Engineer: The target is a MoaD/ThiS family protein from Actinomycetes. The site runs across its strands and neighbouring loops, taking in some helical residues and the tail near its C-terminus.

The target sequence is: MPHLIVPGSWHNVTSGKVRSELPAANLRELLDTFVRSHPEAGYRLYSPAGELLPYHLFLVDGEQVPRTTPADDVELAPGSRVEIIAPLAGG

The starting binder is this nanobody: QLQLVESGGGLVQAGGSLRLSCTASGSTDGMGWFRQGPGKEREFVAYINLLVDTIYYADSVKGRFTISRDNAKNTLYLQMNSLKSEDTAVYYCAADPAGSNSAGLVWGKGTRVTVSS

Folding the sequences together gives this model.
Amino acid sequence: MPHLIVPGSWHNVTSGKVRSELPAANLRELLDTFVRSHPEAGYRLYSPAGELLPYHLFLVDGEQVPRTTPADDVELAPGSRVEIIAPLAGG
Amino acid sequence: QLQLVESGGGLVQAGGSLRLSCTASGSTDGMGWFRQGPGKEREFVAYINLLVDTIYYADSVKGRFTISRDNAKNTLYLQMNSLKSEDTAVYYCAADPAGSNSAGLVWGKGTRVTVSS
């Protein structure tokens, strides 16, 4: 299963969980699955309309995901590591 | 309130080296470097996640730059080798503050690096 690593400063919205293993075939599915388990983290990731906020840096297997690439198009392998780096907050 | 102070910027010839430093006033869960070149948007350079001990680099700097940390001095370093003119930028230290419920990174004021041909 892919691994998701969240920012340490998110501890209040993730119950202190930094690393998760979650079933997902792409980045959008990974984030959706994570938010299902941690709904408060959803406010950091998604707009009220359910659109992925453009502010985060996502690293997949050590490579930066371009901001113009839809998360649905970012494929994940079974051992993929996904890290969220929390940049400037959008609000 | 976490504060970050960068140093080590300067003028260097292409092919040369510089080492940047960033000292944090408090504990961090991650630290990294970003840069902004003339007329460009701020871009990722390198990052260390201190909770899971992972290191990442932008493709444009892999093999030339090395990020490291001195935990005793609470100081992050960026060793920049084989510098190119396209590396000319203001380099910003950024950190994920420990124990805060921050939505984003804390930033330093930046240090200027100019690579001459």

Analyst: Every structure and binding effect here comes from computation rather than measurement. Numbering is sequential along each chain, with no antibody scheme. The target's strands offer hydrophobic I5, L57, L59 and I85 alongside acidic E83. Its G8 and S9 lie in a loop, H11, N12 and R44 are helical, and A86 to A89 belong to the tail.

Engineer: What does the substitution Y47V do, just before the binder's CDR2?

Analyst: It is predicted to weaken binding greatly. Y47 rests against the target's I85, and with valine there is no reliable bound arrangement. The shorter side chain probably cannot cover that hydrophobic surface.

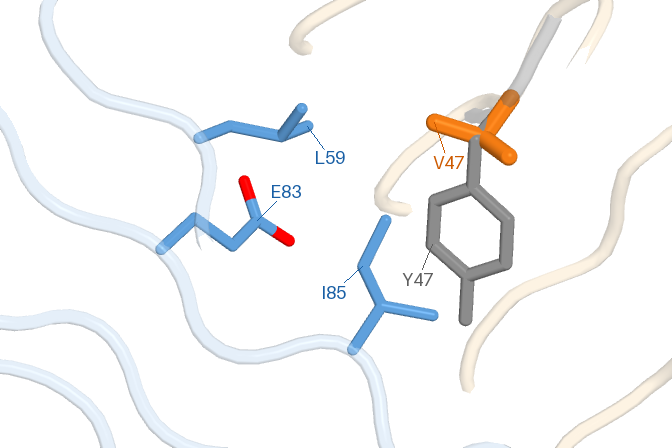
Y47V laid onto the earlier pose, with the old side chain gray, the new one orange, and target residues L59, E83 and I85 blue. The close-ups each come from a single predicted structure, whose polar contacts are dashed; the text follows the consensus of the predictions, so the two can differ.

Engineer: And L105W, in CDR3?

Analyst: That candidate is far less likely to bind, by the model. L105 lies along the target's I85, A86 and P87, with a main-chain hydrogen bond to A86. The variant cannot be placed with confidence, perhaps because tryptophan's bulk keeps the backbones apart.

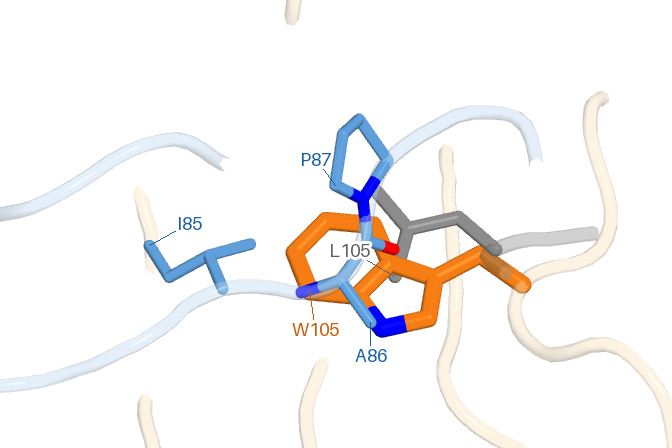
L105W on the earlier pose, with target residues I85, A86 and P87.

Engineer: How about Y56D, just past CDR2?

Analyst: It is predicted to be strongly deleterious. Y56 contacts the target's L59, G62 and E83, and hydrogen-bonds to E83. No dependable complex emerges with aspartate, which removes the ring and would plausibly bring a repelling charge near that glutamate.

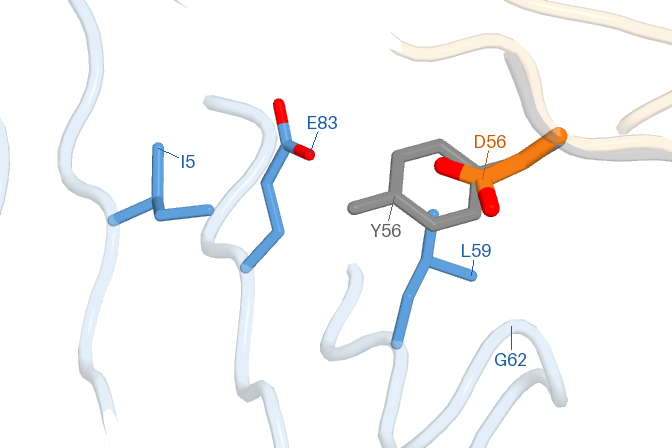
Y56D on the earlier pose, with target residues I5, L59, G62 and E83.

Engineer: What happens with D96N and N101H together in CDR3?

Analyst: The pair is predicted to weaken binding sharply. D96 hydrogen-bonds to the target's backbone at G8 and S9 and to the S9 side chain, while N101 touches target N12 and hydrogen-bonds to R44. The variant's placement is uncertain. A neutral amide may hold the loop less well, or histidine may fit poorly, but the effects cannot be separated.

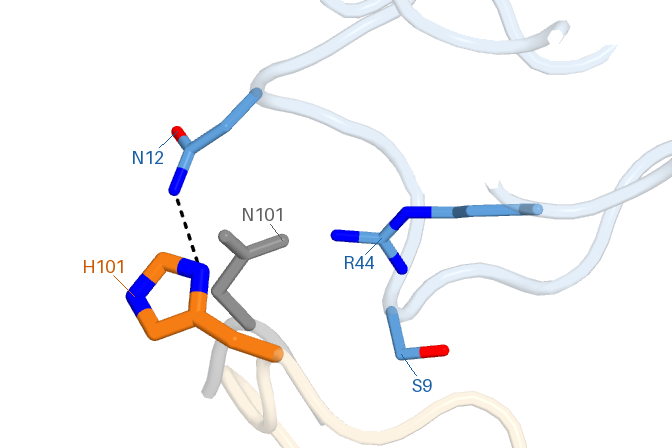
N101H with target residues S9, N12 and R44.

Engineer: What about N49H, in CDR2?

Analyst: By the model, this candidate is less likely to bind. N49 sits against the target's E83 and hydrogen-bonds to it, whereas the histidine variant has no settled position. Histidine can donate a hydrogen bond too, so its size or geometry may be the difficulty.

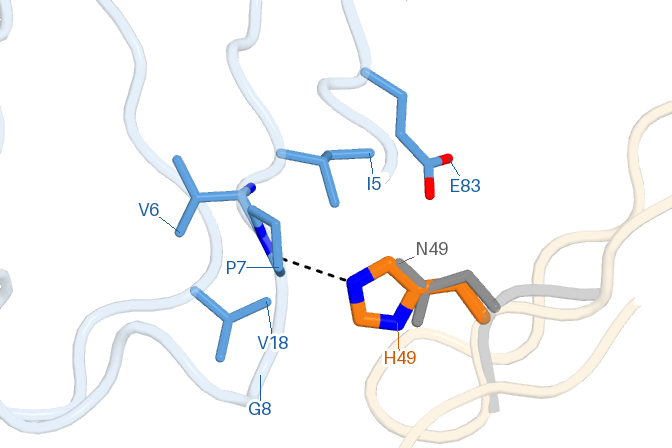
N49H with target residues including I5, P7, V18 and E83.

Engineer: How do A103L and G104E fare in CDR3?

Analyst: Together they are predicted to be highly deleterious. Both original residues only graze the target's A86 and P87, with A103 also near its R44 and G104 near its A89. The larger pair yields no trustworthy complex. Light contact may still leave little spare room, though either substitution could be responsible.

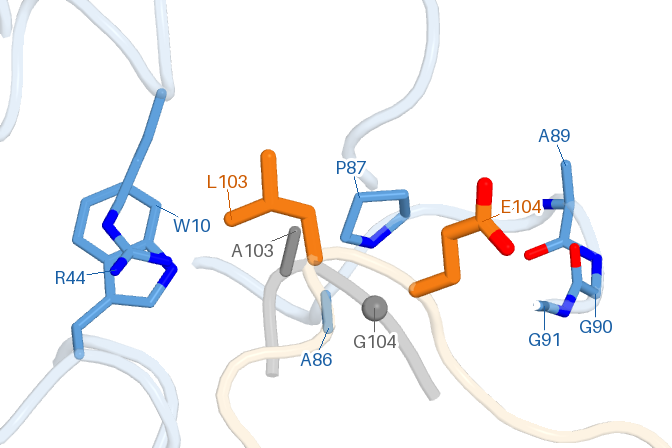
A103L and G104E with target residues including W10, R44, A86, P87 and A89.

Engineer: Back at binder position 47, what does Y47A do?

Analyst: It is predicted to weaken binding, though less severely than valine. The ring that covers target I85 is gone, and again the binding mode is unresolved. Both results suggest that the ring matters, but the contacts do not explain why alanine costs less.

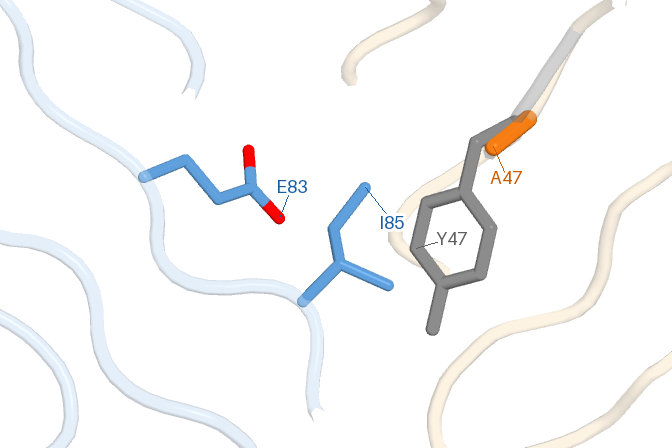
Y47A on the earlier pose, with target residues E83 and I85.

Engineer: And N49R with V52D, both in CDR2?

Analyst: This candidate is much less likely to bind, by the model. It replaces the asparagine bonded to target E83 and the valine resting on target I5, and has no reliable placement. Arginine might be too long despite its complementary charge, and aspartate is a poor partner for isoleucine. Either could account for the result.

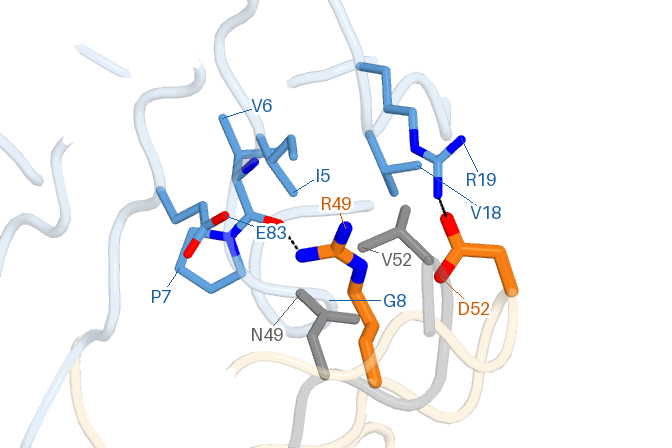
N49R and V52D with target residues including I5, V18, R19 and E83.

Engineer: What does T54S do in the same loop?

Analyst: It is predicted to strengthen binding, and this candidate becomes the current lead. Serine keeps threonine's hydrogen bond to target E83, while the binder's F34 gains contact with target P87. Dropping the methyl group may let the binder settle differently without giving up the hydroxyl.

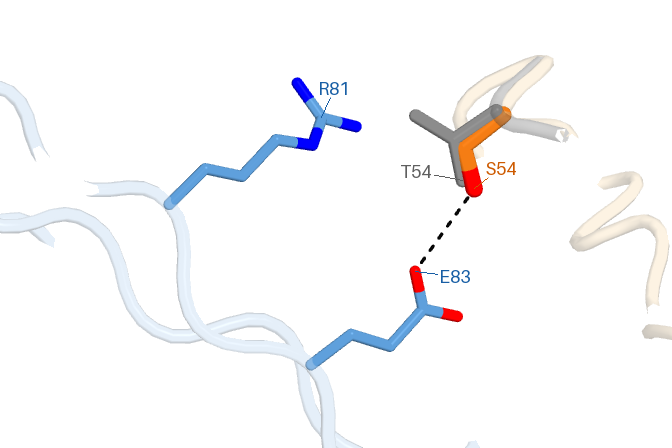
T54S with target residues R81 and E83.

Engineer: With S54 carried forward, how does Y56D fare?

Analyst: Once more it is predicted to be strongly deleterious. In the current lead, Y56 still lies against the target's L59, G62 and E83 and bonds to E83, and aspartate again leaves no credible complex. The likely reasons are unchanged: a missing ring and an acid facing an acid.

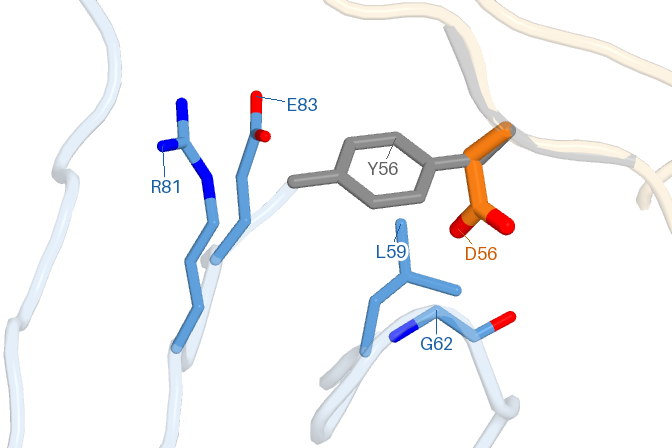
Y56D on the earlier pose, with target residues L59, G62, R81 and E83.

Engineer: What about N49Y in CDR2 with S102H in CDR3?

Analyst: They are predicted to weaken binding greatly. N49 bonds to target E83, and S102 uses its backbone to hydrogen-bond with target S9 and R44. The variant cannot be positioned reliably. A ring at either place might crowd these polar contacts, but neither substitution is isolated.

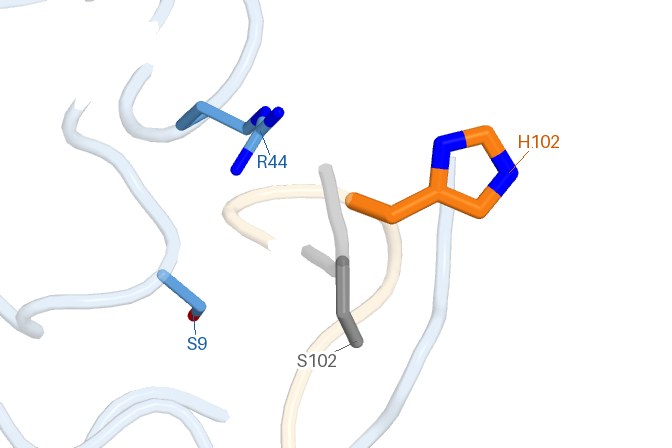
S102H on the earlier pose, with target residues S9 and R44.

Engineer: And G104V alone?

Analyst: By the model, that makes the nanobody far less likely to bind. G104 skims the target's tail from A86 to A89, and valine gives no convincing bound structure. Glycine's small size or backbone freedom probably lets CDR3 lie beside the tail.

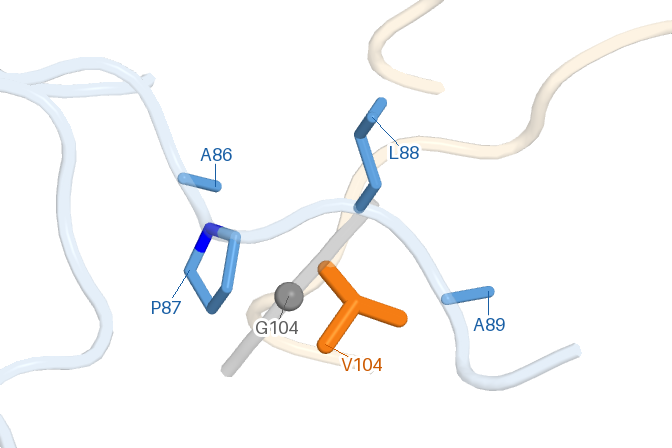
G104V with target residues A86, P87, L88 and A89.

Engineer: How does N101D fare?

Analyst: It is predicted to be beneficial, and joins S54 in the current lead. Aspartate keeps the contact with target N12, turns the hydrogen bond with R44 into a salt bridge, and adds hydrogen bonds to the backbone of H11 and N12. A carboxylate plausibly suits this spot, between an arginine and the backbone amides at the start of a helix. Elsewhere, binder V52 now touches target R81, and binder P97 meets target S9.

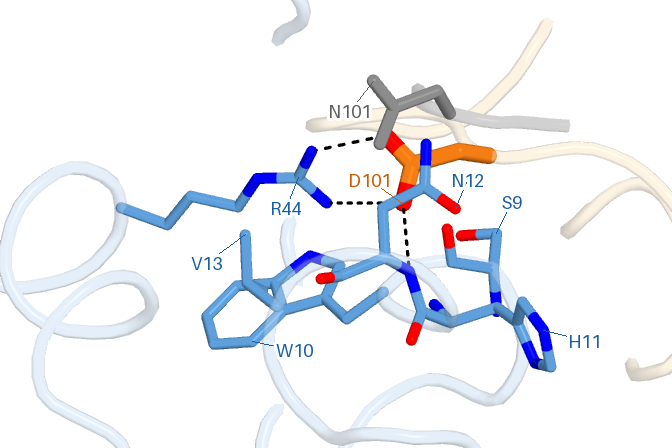
N101D with target residues including H11, N12 and R44.

Engineer: What if that position then takes serine, D101S?

Analyst: The substitution is predicted to weaken binding. Serine touches and hydrogen-bonds to target N12, but loses the R44 salt bridge and the bonds to the helix backbone. The new contacts of binder V52 and P97 also go, as does a hydrogen bond from the binder's A103 backbone to target W10. Polarity alone seems a poor replacement for the charge.

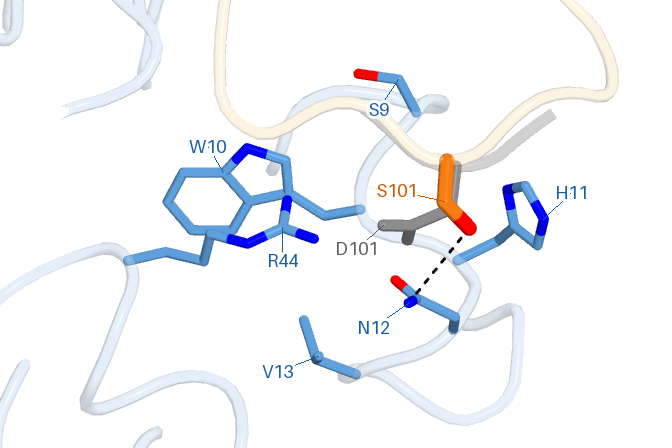
D101S with target residues including W10, H11, N12 and R44.

Engineer: What does L105Q do?

Analyst: This candidate is much less likely to bind, by the model. In the current lead, L105 pairs its backbone with the target's A86 and P87 and leans on P87. With glutamine the binding mode is uncertain. Taken with tryptophan, this suggests that the position needs both hydrophobicity and moderate size.

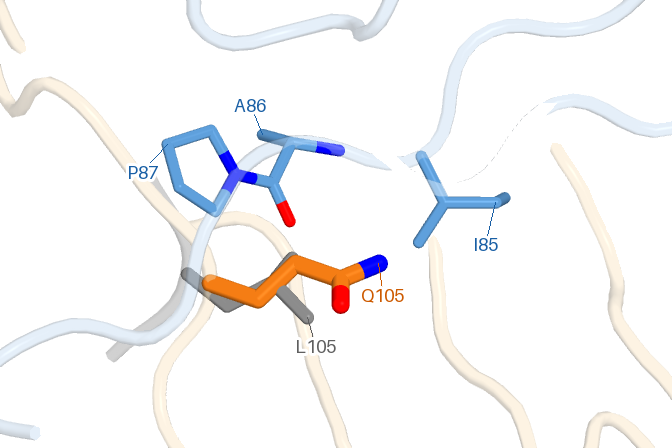
L105Q with target residues I85, A86 and P87.

Engineer: How about G30A in CDR1 with L50W in CDR2?

Analyst: The pair is predicted to strengthen binding, so both enter the current lead. Neither position holds a persistent target contact before or after. Binder N49 even loses its packing against target E83, as does binder V52 against target R81. The contacts do not explain the gain. An effect on loop shape is possible, but neither substitution can take the credit alone.

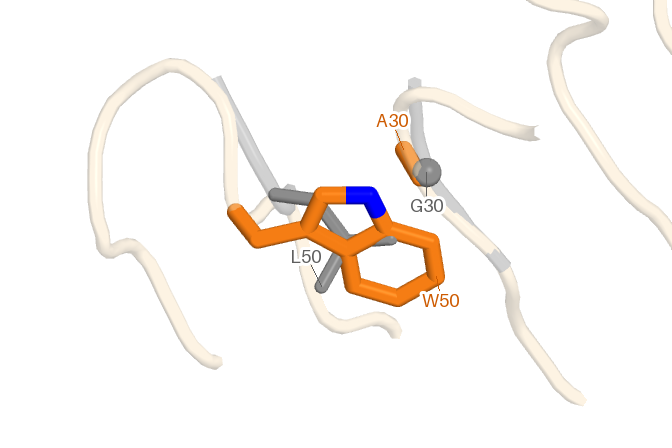
G30A and L50W, with no target residue close enough to draw.

Engineer: What happens with L51E in CDR2 and D101P in CDR3?

Analyst: They are predicted to be severely deleterious. E51 touches target V18 as leucine does, but P101 gives up the aspartate's contacts with target H11, N12 and R44. Binder D96 loses its packing and side-chain bond with target S9, and binder F34 leaves target P87. Added contacts, from binder F44 to target L59 and binder L105 to target I85 and A86, apparently do not compensate. Losing the carboxylate fits the serine result, although a charge beside V18 may also hurt.

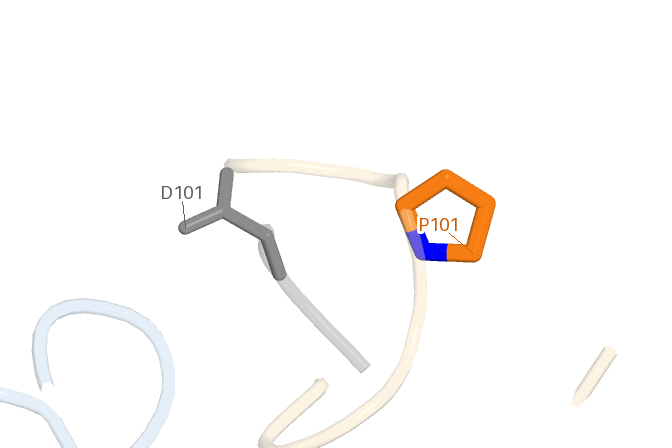
D101P with the old binder laid onto the new pose and no target residue close enough to draw.

Engineer: And S54T with G104P?

Analyst: That combination is predicted to weaken binding greatly. T54 keeps the hydrogen bond to target E83, while P104 still brushes target A86 and P87 but no longer L88 or A89. Target S9 loses its backbone bond to binder D96 and its packing with D96 and P97. Meanwhile, binder D101 gains a bond to target N12, and binder L105 gains contact with target A86. Proline may distort CDR3, but the candidate also undoes a favorable substitution, so their shares are unclear.

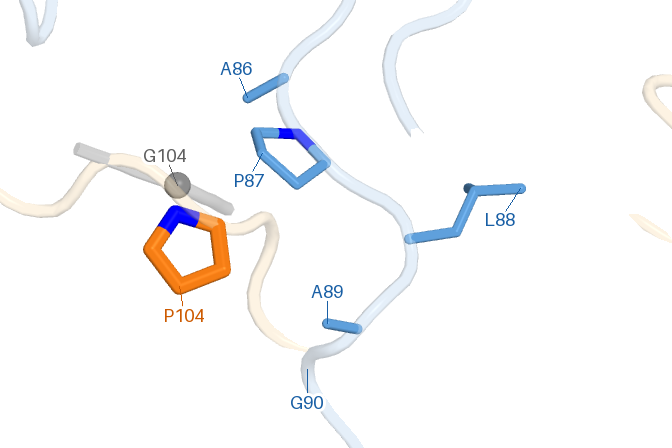
G104P with target residues A86 through G90.

Engineer: Which design comes out best overall?

Analyst: The one carrying G30A, L50W, T54S and N101D. By the model, it is far more likely to bind than the starting nanobody, and its interface is predicted with confidence.

Its sequence is: QLQLVESGGGLVQAGGSLRLSCTASGSTDAMGWFRQGPGKEREFVAYINWLVDSIYYADSVKGRFTISRDNAKNTLYLQMNSLKSEDTAVYYCAADPAGSDSAGLVWGKGTRVTVSS

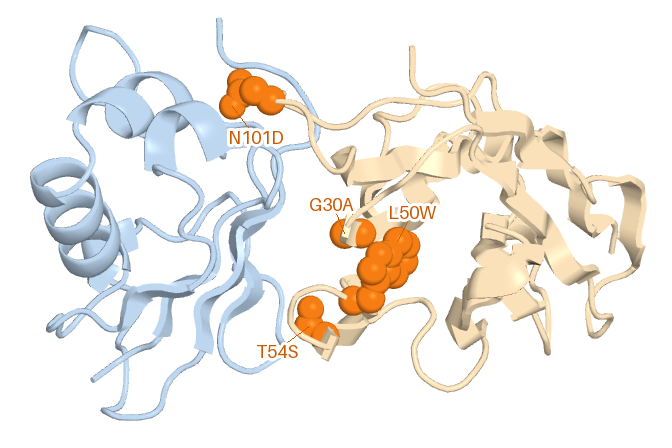
The whole final complex, with the target pale blue, the binder pale orange, and side chains that differ from the start as orange spheres.

Engineer: So what does this target want from a binder?

Analyst: Across the strands, the predictions favor tyrosines at binder positions 47 and 56, covering the target's I85 and L59. They also favor compact hydrogen-bond donors, N49 and S54, joining Y56 around target E83. The binder's F34, F44, L51, V52 and W107 add hydrophobic contact, though none is varied alone.

In CDR3, they favor aspartate at 101, reaching target R44 and the backbone of H11 and N12, along with glycine at 104 and leucine at 105 beside the target's tail. Binder D96 and S102 hold the loop around target S9, although they change only in paired substitutions. Away from the contacts, A30 and W50 are favored as a pair.

The predictions argue against shrinking either tyrosine, placing an acid at 56 near target E83, enlarging 49 or 104, removing the charge at 101, or making 105 polar or much bulkier.